User: The site on this Campylobacter formyltransferase family protein mixes aromatic and aliphatic side chains with polar loops. How can a 92-residue minibinder cover the greasy parts without stranding the polar groups?

Target sequence, possibly one domain of the protein: MRFKNVFVVGKGRVALECAKIARSRFKNVELLNLDNIQDKDIFFNKLKNTFIVSANNFYIFKKVCVENNYIINYHNSLLPSHRGVNAHIWSIWSGDTKSGISWHEVESTIDTGGVLIQKEIAIKDMSANELLLAQHKVAIFAFDELLNSGFDAKFKVIHTSAGGGVSYIKDVSFQTLEFWI

Starting binder: MSKITITGEEFLEIVRKAAKKAGGEMPDVSFAEMKRRARLALNAEPEGPLSLASFIRLMAALIAAKAESDDIDTVSGENLEKLRKLLELAEQ

Modelled complex:
Amino acid sequence: MRFKNVFVVGKGRVALECAKIARSRFKNVELLNLDNIQDKDIFFNKLKNTFIVSANNFYIFKKVCVENNYIINYHNSLLPSHRGVNAHIWSIWSGDTKSGISWHEVESTIDTGGVLIQKEIAIKDMSANELLLAQHKVAIFAFDELLNSGFDAKFKVIHTSAGGGVSYIKDVSFQTLEFWI
Amino acid sequence: MSKITITGEEFLEIVRKAAKKAGGEMPDVSFAEMKRRARLALNAEPEGPLSLASFIRLMAALIAAKAESDDIDTVSGENLEKLRKLLELAEQ
């Protein structure tokens, strides 16, 4: 009846701490290091009836994986605001007074998912790094709350950039750009 | 090749138009406020893929942070030309 396996996917503090919390609730929990997986599509597309917790993860789950498993994702904004990566930076850049975190379902319909929980954070005079650290703490508490209260989606949001023909600049690192300028 | 130095406000207008064309937005604020926000925003290192709109915002923030560090309200034509060339390579 319950999930046999739980995979936590992603790097950083939220993924690490959520794996620890999941181990207190589920028998078989693994924090995956995707760098150690040769073909991620082959690995994930074989999974069935698995609970997948995605946090600070840039791998995009394919339709077959999404259809056969239960996937939730952490995003460091009050979705649908700041849907892209680095929402903490762009929240400060935009001059926002509020930010927050969202845990949402990943559904087979691309770019949508049910919002399970959101927590608001007042930005005040925070820097982007201070906001990120606050978001980490709040996201971890919210994940624990979700495991206690259940997964009841409240409304659906678009959680990725939905513009047709969105172009991404590949292989351009922040350090390369900073040096170049 | 030397280019004419422009004001920070002129730079912001150029970047605002580019961001809108790429499907994003820039805040409608002064260059002084942009410099202040750049300092606060860029103390965190960005990760992951950048959309064209996010790239434009990041480049604007980096140029504003440089201007803040140099205590100036101008943007060199050289930096503007570097941004223009990089945007040309990024468009597909």
């Amino acid at each position: 009846m319950r999930f046999k396996n739980v995979f936590v996917v992603g790097k950083g503090r939220v993924a690490l701490e959520c794996a620890k919390i999941a181990r207190s609730r589920f028998k078989n929990v693994e924090l995956l290091n995707l760098d150690n997986i040769q073909d991620k599509d082959i690995f994930f597309n074989k999974l069935k009836n698995t609970f997948i917790v995605s946090a600070n993860n840039f791998y995009i789950f394919k339709k077959v994986c999404v259809e056969n498993n239960y996937i939730i994702n952490y995003h460091n904004s009050l979705l649908p605001s700041h849907r892209g990566v680095n929402a903490h930076i762009w929240s400060i850049w935009s001059g926002d007074t509020k930010s927050g975190i969202s845990w949402h379902e990943v559904e087979s319909t691309i770019d949508t998912g049910g919002v399970l929980i959101q927590k608001e954070i007042a930005i005040k005079d925070m820097s982007a790094n201070e906001l990120l650290l606050a978001q980490h703490k709040v996201a971890i508490f919210a994940f624990d709350e979700l495991l206690n209260s259940g997964f009841d989606a409240k409304f659906k949001v678009i959680h990725t950039s939905a513009g047709g023909g969105v172009s991404y600049i590949k292989d351009v690192s922040f350090q390369t750009l900073e040096f170049w300028i | 090749m030397s280019k004419i130095t422009i004001t920070g406000e002129e730079f912001l207008e150029i970047v605002r138009k580019a961001a809108k064309k790429a499907g994003g937005e820039m805040p409608d604020v002064s260059f002084a406020e942009m410099k202040r926000r750049a300092r606060l925003a860029l103390n965190a290192e960005p990760e992951g893929p950048l959309s064209l709109a996010s790239f434009i915002r990041l480049m604007a923030a980096l140029i504003a942070a440089k201007a803040e560090s140099d205590d100036i309200d101008t943007v060199s034509g050289e930096n503007l030309e570097k941004l223009r060339k990089l945007l040309e390579l990024a468009e597909q």

Advisor: Burying nonpolar surface generally helps, provided the shapes fit and buried polar groups find partners. All structures and binding effects here are computed, not measured. Each design is compared with the template, the best binder so far, and edits always name binder residues.

User: Take N43R, E45K, F55M and L62P. In the binder's loop, N43 hydrogen-bonds to target S127, A128 and N129, and E45 touches target F174. In helix 3, F55 meets target I169 and L177, and L62 meets target L177 and I181.

Advisor: Predicted affinity decreases, and the edits are dropped. The model cannot place this binder reliably, so its contacts are unknown. Proline may disrupt helix 3, but no edit can be blamed individually.

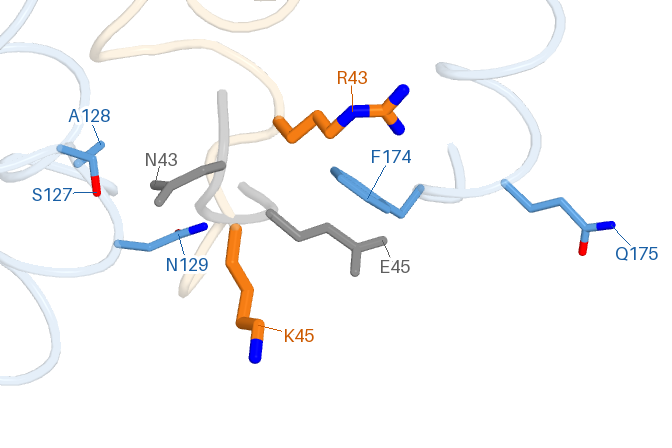
E45K and N43R near target S127, A128, N129 and F174, with old side chains gray, new ones orange and target residues blue. The close-ups each come from a single predicted structure, whose polar contacts are dashed; the discussion ignores those that don't recur across predictions.

User: What about S54V and L89I? S54, in helix 3, grazes target W90, while L89, in helix 4, has no lasting target contact.

Advisor: Predicted binding is much weaker, again with no dependable pose. The sparse original contacts don't explain so large a loss.

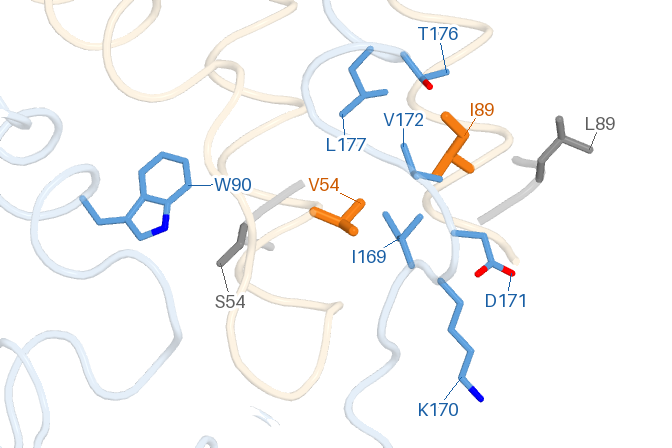
S54V and L89I overlaid on the earlier pose, with target W90, I169 and L177.

User: And A38S, L42F, A44Q and E45D? A38, in helix 2, touches target W93. In the loop, L42 and E45 touch target F174, and A44 lies against target I89, A128 and N129.

Advisor: The combination is computed to be strongly unfavorable, leaving the binder's placement uncertain. Larger, polar replacements may fit poorly where the alanines sat, though the effects cannot be separated.

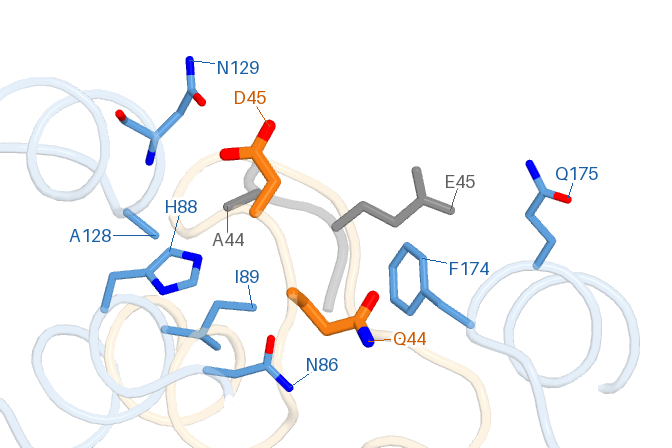
A44Q and E45D overlaid on the earlier pose, near target I89, A128, N129 and F174.

User: Consider A41V and R57V. A41, in helix 2, touches target I92, and R57, in helix 3, lies against target W90.

Advisor: Predicted affinity increases, and this design becomes the template. Both valines keep those contacts and also reach target W93, suggesting that compact nonpolar groups suit its indole ring. The loop's bonding changes too: binder N43 loses its original hydrogen bonds, while the backbone of binder E45 bonds to target H88 and N129. Neither edit earns the credit alone.

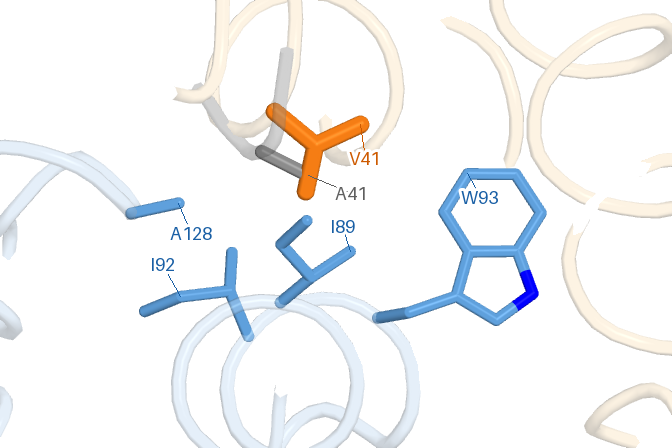
A41V beside target I89, I92, W93 and A128.

User: What does R37V do? This helix 2 arginine lies against target W93 and hydrogen-bonds to the backbone of target W93 and S94.

Advisor: It causes a large drop in predicted affinity. Valine still touches W93 but cannot make those hydrogen bonds. The binder shifts, and its M26 loses target W93 while its L62 and K82 lose target I181. Arginine probably anchors the pose by capping backbone carbonyls at the end of a target helix.

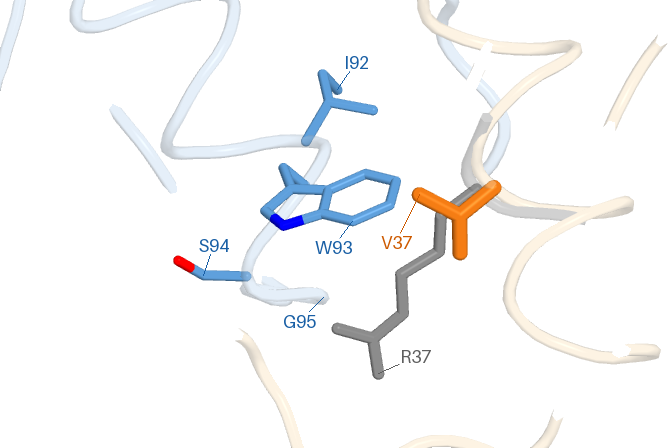
R37V beside target I92, W93, S94 and G95.

User: How about P49L? This loop proline touches target F58 and Y168, and its backbone bonds to target N86.

Advisor: The edit is computed to be unfavorable. Leucine keeps Y168 and the N86 bond but loses F58, and neighboring binder G48 loses its own bond to N86. Proline's ring may hold the loop in a shape that serves both contacts.

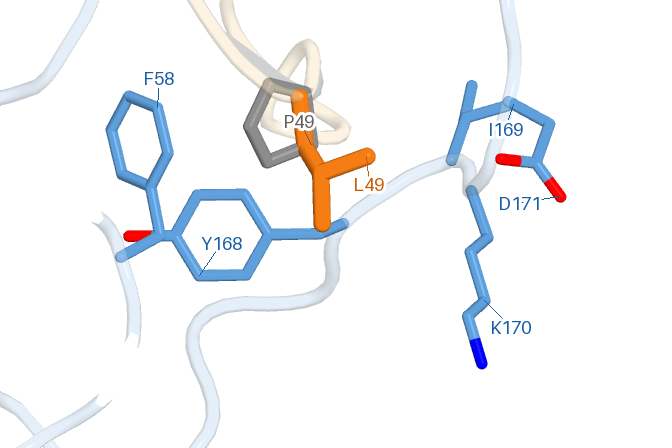
P49L near target F58, Y168 and I169.

User: Take E25K, M26P, E45D and V57I. Among the loop residues, E25 has no persistent contact, M26 touches target W93, and E45 bonds through its backbone to target H88 and N129. V57 meets target W90 and W93.

Advisor: Predicted binding is weaker. K25 stays clear of the target, D45 keeps the backbone bonds and adds target L132, and I57 retains both tryptophans. P26 no longer reaches W93, a plausible but unisolated cause.

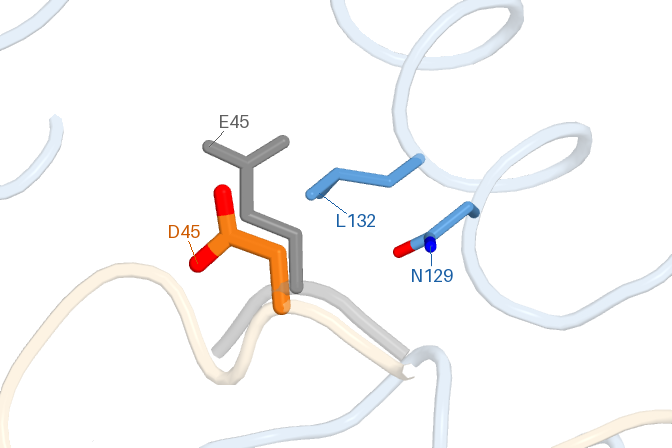
E45D beside target N129 and L132.

User: And E47Q? This loop glutamate touches target N56 and L132, hydrogen-bonds to target H136, and bonds through its backbone to target N86.

Advisor: Predicted affinity is essentially unchanged, so the template stays. Glutamine keeps N86 and L132 and picks up target H88, but loses N56 and H136. The charge and the H136 bond appear dispensable, or the new contact compensates.

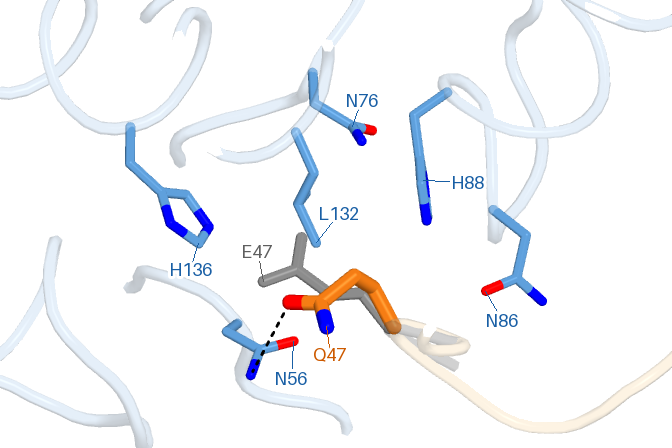
E47Q among target N56, N86, H88, L132 and H136.

User: What about M34R, P46T, A53T and V57S? M34, in helix 2, touches target W93, and loop residue P46 touches target F174. In helix 3, A53 brushes target W90, and V57 meets both tryptophans.

Advisor: Predicted affinity decreases sharply and the binder moves. R34 only skims W93, T46 trades F174 for target N86, and T53 and S57 make no lasting contact. Binder M26 also loses W93. Replacing the tryptophans' nonpolar cover with polar groups is a likely cause, though no single edit is implicated.

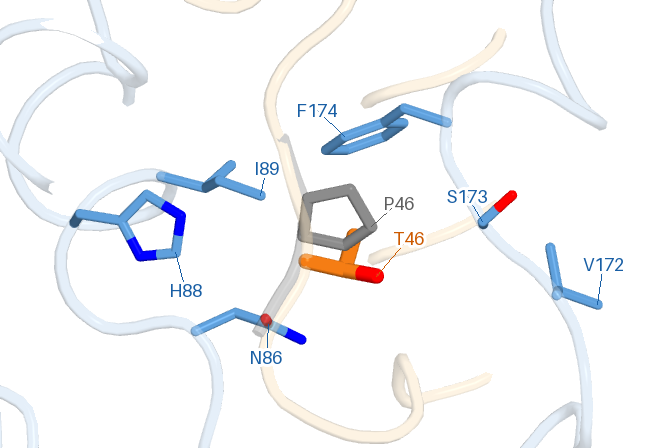
P46T near target N86, H88, I89 and F174.

User: Consider E45Y and S54I. E45 has its backbone bonds to target H88 and N129, and S54 now touches and hydrogen-bonds to target W90.

Advisor: There is little change in predicted binding, and neither edit is kept. Y45 preserves the backbone bonds, which need no particular side chain, and rests against N129. I54 gives up the hydrogen bond but contacts target N86, I89 and W90. Added packing may offset lost bonds, including those of binder G48 and K82.

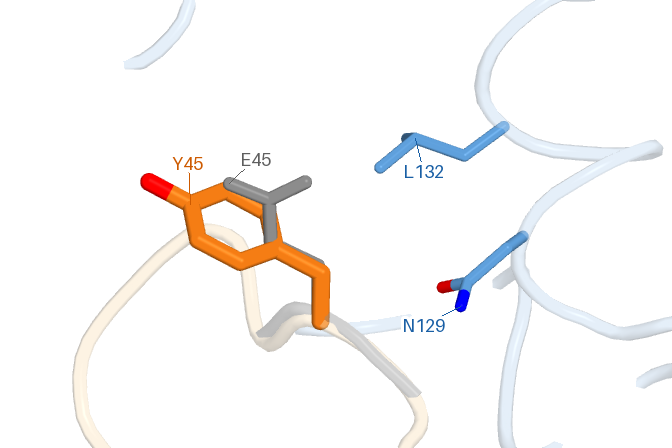
E45Y beside target N129 and L132.

User: What does A19L do? A19 sits in helix 1 with no regular target contact.

Advisor: Predicted binding is much stronger, and L19 joins the template. Leucine reaches target W93, and binder A53 settles against target W90. Binder R37 loses its packing with W93, and binder G48 and L52 lose backbone bonds. The longer side chain probably fills a gap beside the indole, outweighing those losses.

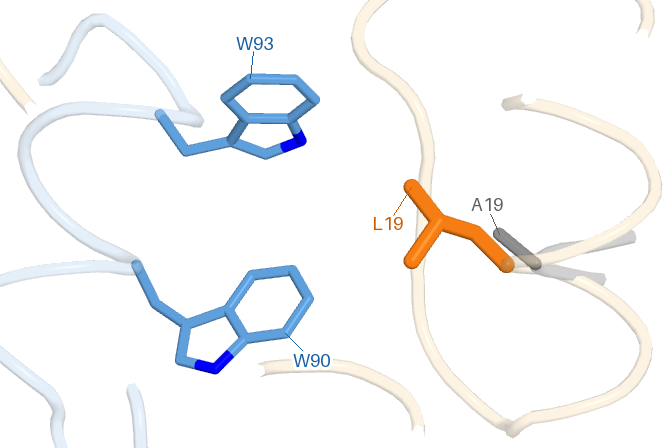
A19L beside target W90 and W93.

User: Take K20E, V41I, S54V and L89I. K20, in helix 1, and L89 make no sustained contact. V41 now touches just target I92, and S54 hydrogen-bonds to target W90.

Advisor: Together they are computed to be favorable, and all four enter the template. I41 spans I92 and W93, V54 rests against W90, and E20 and I89 stay off the target. Binder V15 and the backbone of binder E25 also engage W93. Fuller enclosure of the tryptophans may explain the gain. S54V and L89I fared badly in the starting binder, so their effect evidently depends on the surrounding sequence.

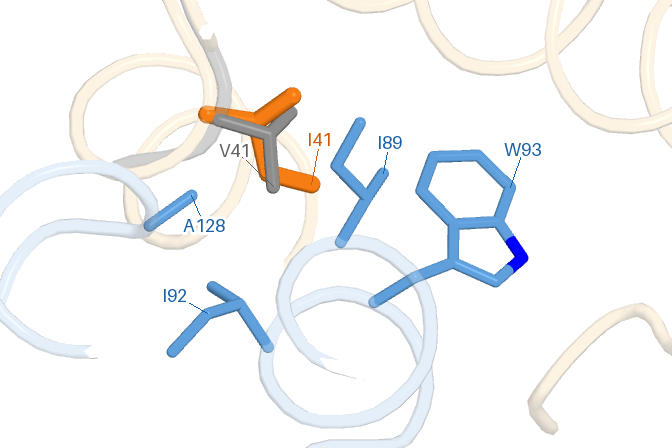
V41I beside target I89, I92, W93 and A128.

User: How about T5E, M34L, I41L and E45P? T5 is in a loop away from the interface. M34 touches target W93, I41 touches target I92 and W93, and E45 retains its backbone bonds.

Advisor: Predicted affinity holds about level, and the template stands. E5 makes no contact, L34 keeps W93, and L41 keeps its partners and adds target I89. P45 touches target N129 and still bonds to target H88, but the N129 bond goes, consistent with proline lacking a backbone NH. Similar nonpolar side chains seem acceptable at 34 and 41.

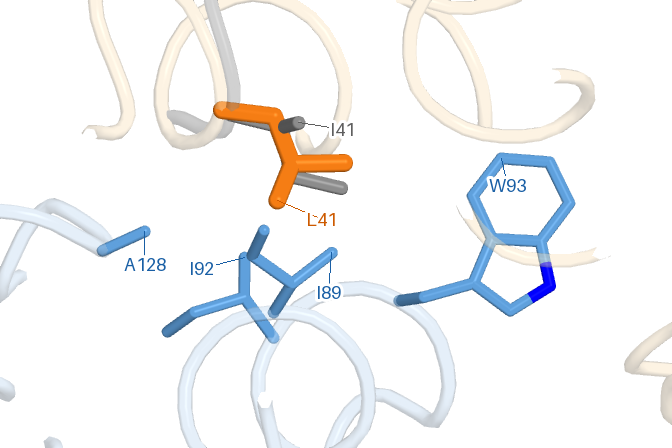
I41L near target I89, I92 and W93, with the old binder overlaid on the new pose.

User: And S30T, L52P, V57I and L87R? V57 meets target W90 and W93. S30 in a loop, L52 in helix 3 and L87 in helix 4 have no stable contacts.

Advisor: The set is computed to be roughly neutral and is not carried forward. I57 touches both tryptophans, and the others remain out of contact. Isoleucine apparently fits at 57, so it may not have caused the earlier loss alongside M26P.

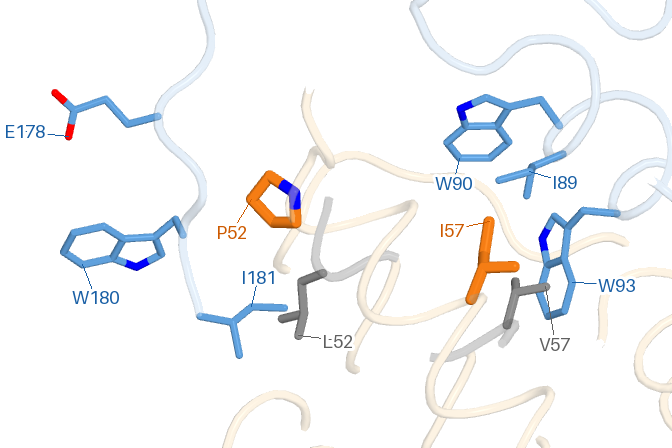
V57I and L52P, with target I89, W90 and W93.

User: What about L19E? The leucine lies against target W93.

Advisor: Predicted affinity decreases. Glutamate makes only glancing contact with target W90 and W93, and a new contact between binder F55 and target V172 does not make up for it. Since alanine also does worse than leucine, position 19 seems to need both reach and nonpolar character.

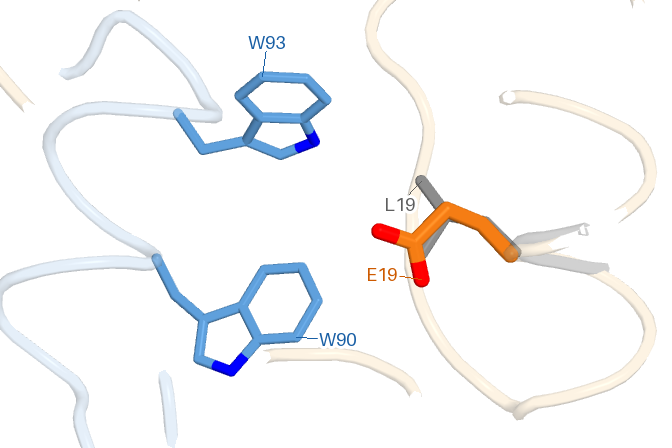
L19E beside target W90 and W93, with the old binder overlaid on the new pose.

User: Consider V54W and V57L. V54 touches target W90, and V57 touches target W90 and W93.

Advisor: This pair is computed to be unfavorable. L57 keeps both tryptophans, but W54 leaves W90 for target I89. Binder V15 and I41 lose W93, although binder R37 regains it. The large ring may disturb the fit, but the leucine could contribute too.

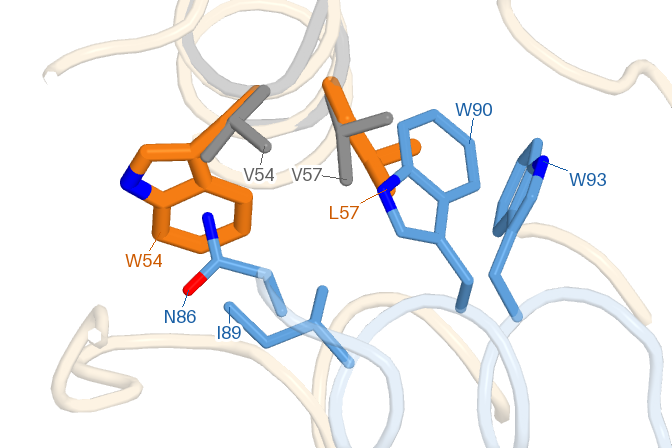
V57L and V54W near target I89, W90 and W93, with the old binder overlaid on the new pose.

User: And V54Y alone, replacing the valine against target W90?

Advisor: Predicted binding is weaker. Tyrosine also moves from W90 to target I89, and new contacts of binder P49 with target V85 and binder K85 with target W180 do not compensate. Serine, valine and isoleucine can all touch W90 from here, so aromatic rings are probably too bulky for that position.

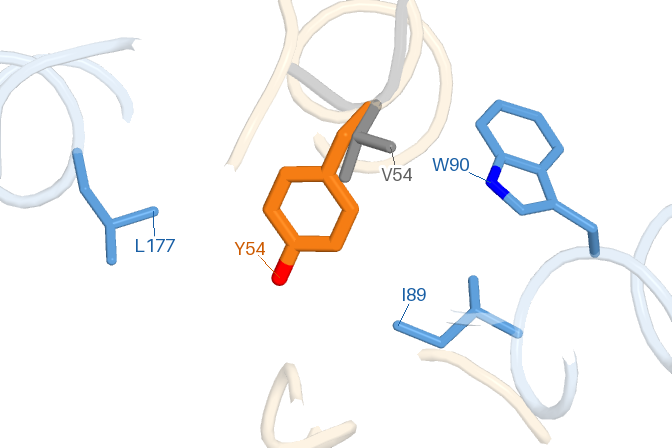
V54Y near target I89, W90 and L177, with the old binder overlaid on the new pose.

User: Which design comes out best overall?

Advisor: The template carrying A19L, K20E, A41I, S54V, R57V and L89I. Its predicted binding is much stronger than the starting binder's, and its interface is modelled with confidence.

Final binder: MSKITITGEEFLEIVRKALEKAGGEMPDVSFAEMKRRARLILNAEPEGPLSLAVFIVLMAALIAAKAESDDIDTVSGENLEKLRKLLEIAEQ

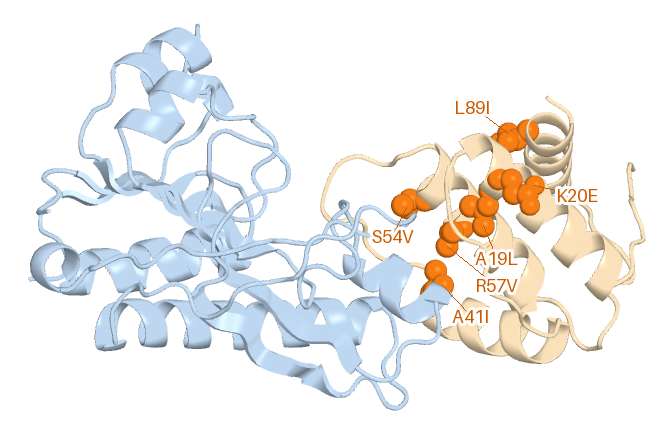
The final complex, with the target pale blue, the binder pale orange and side chains that differ from the start as orange spheres.

User: What does this target want from a binder?

Advisor: The predictions favor a nonpolar pocket around target W93, formed by binder V15, L19, M26, P27, M34, I41 and V57. Leucine at 19 has the clearest individual support, while 34, 41 and 57 appear to accept similar aliphatic replacements. Against target W90, they favor compact side chains such as binder A53, V54 and V57.

They also favor arginine at binder position 37, bonding to the backbone of target W93 and S94, and proline at 49, against target F58. The binder's loop from 43 to 49 bonds to target N86, H88 and N129 through its backbone, which may explain the side-chain freedom at 45 and 47.

The changes predicted to weaken binding, and so to avoid, are removing the arginine at 37 or the proline at 49, putting a carboxylate at 19, placing aromatic rings at 54 and, less certainly, making the rest of the tryptophans' cover polar.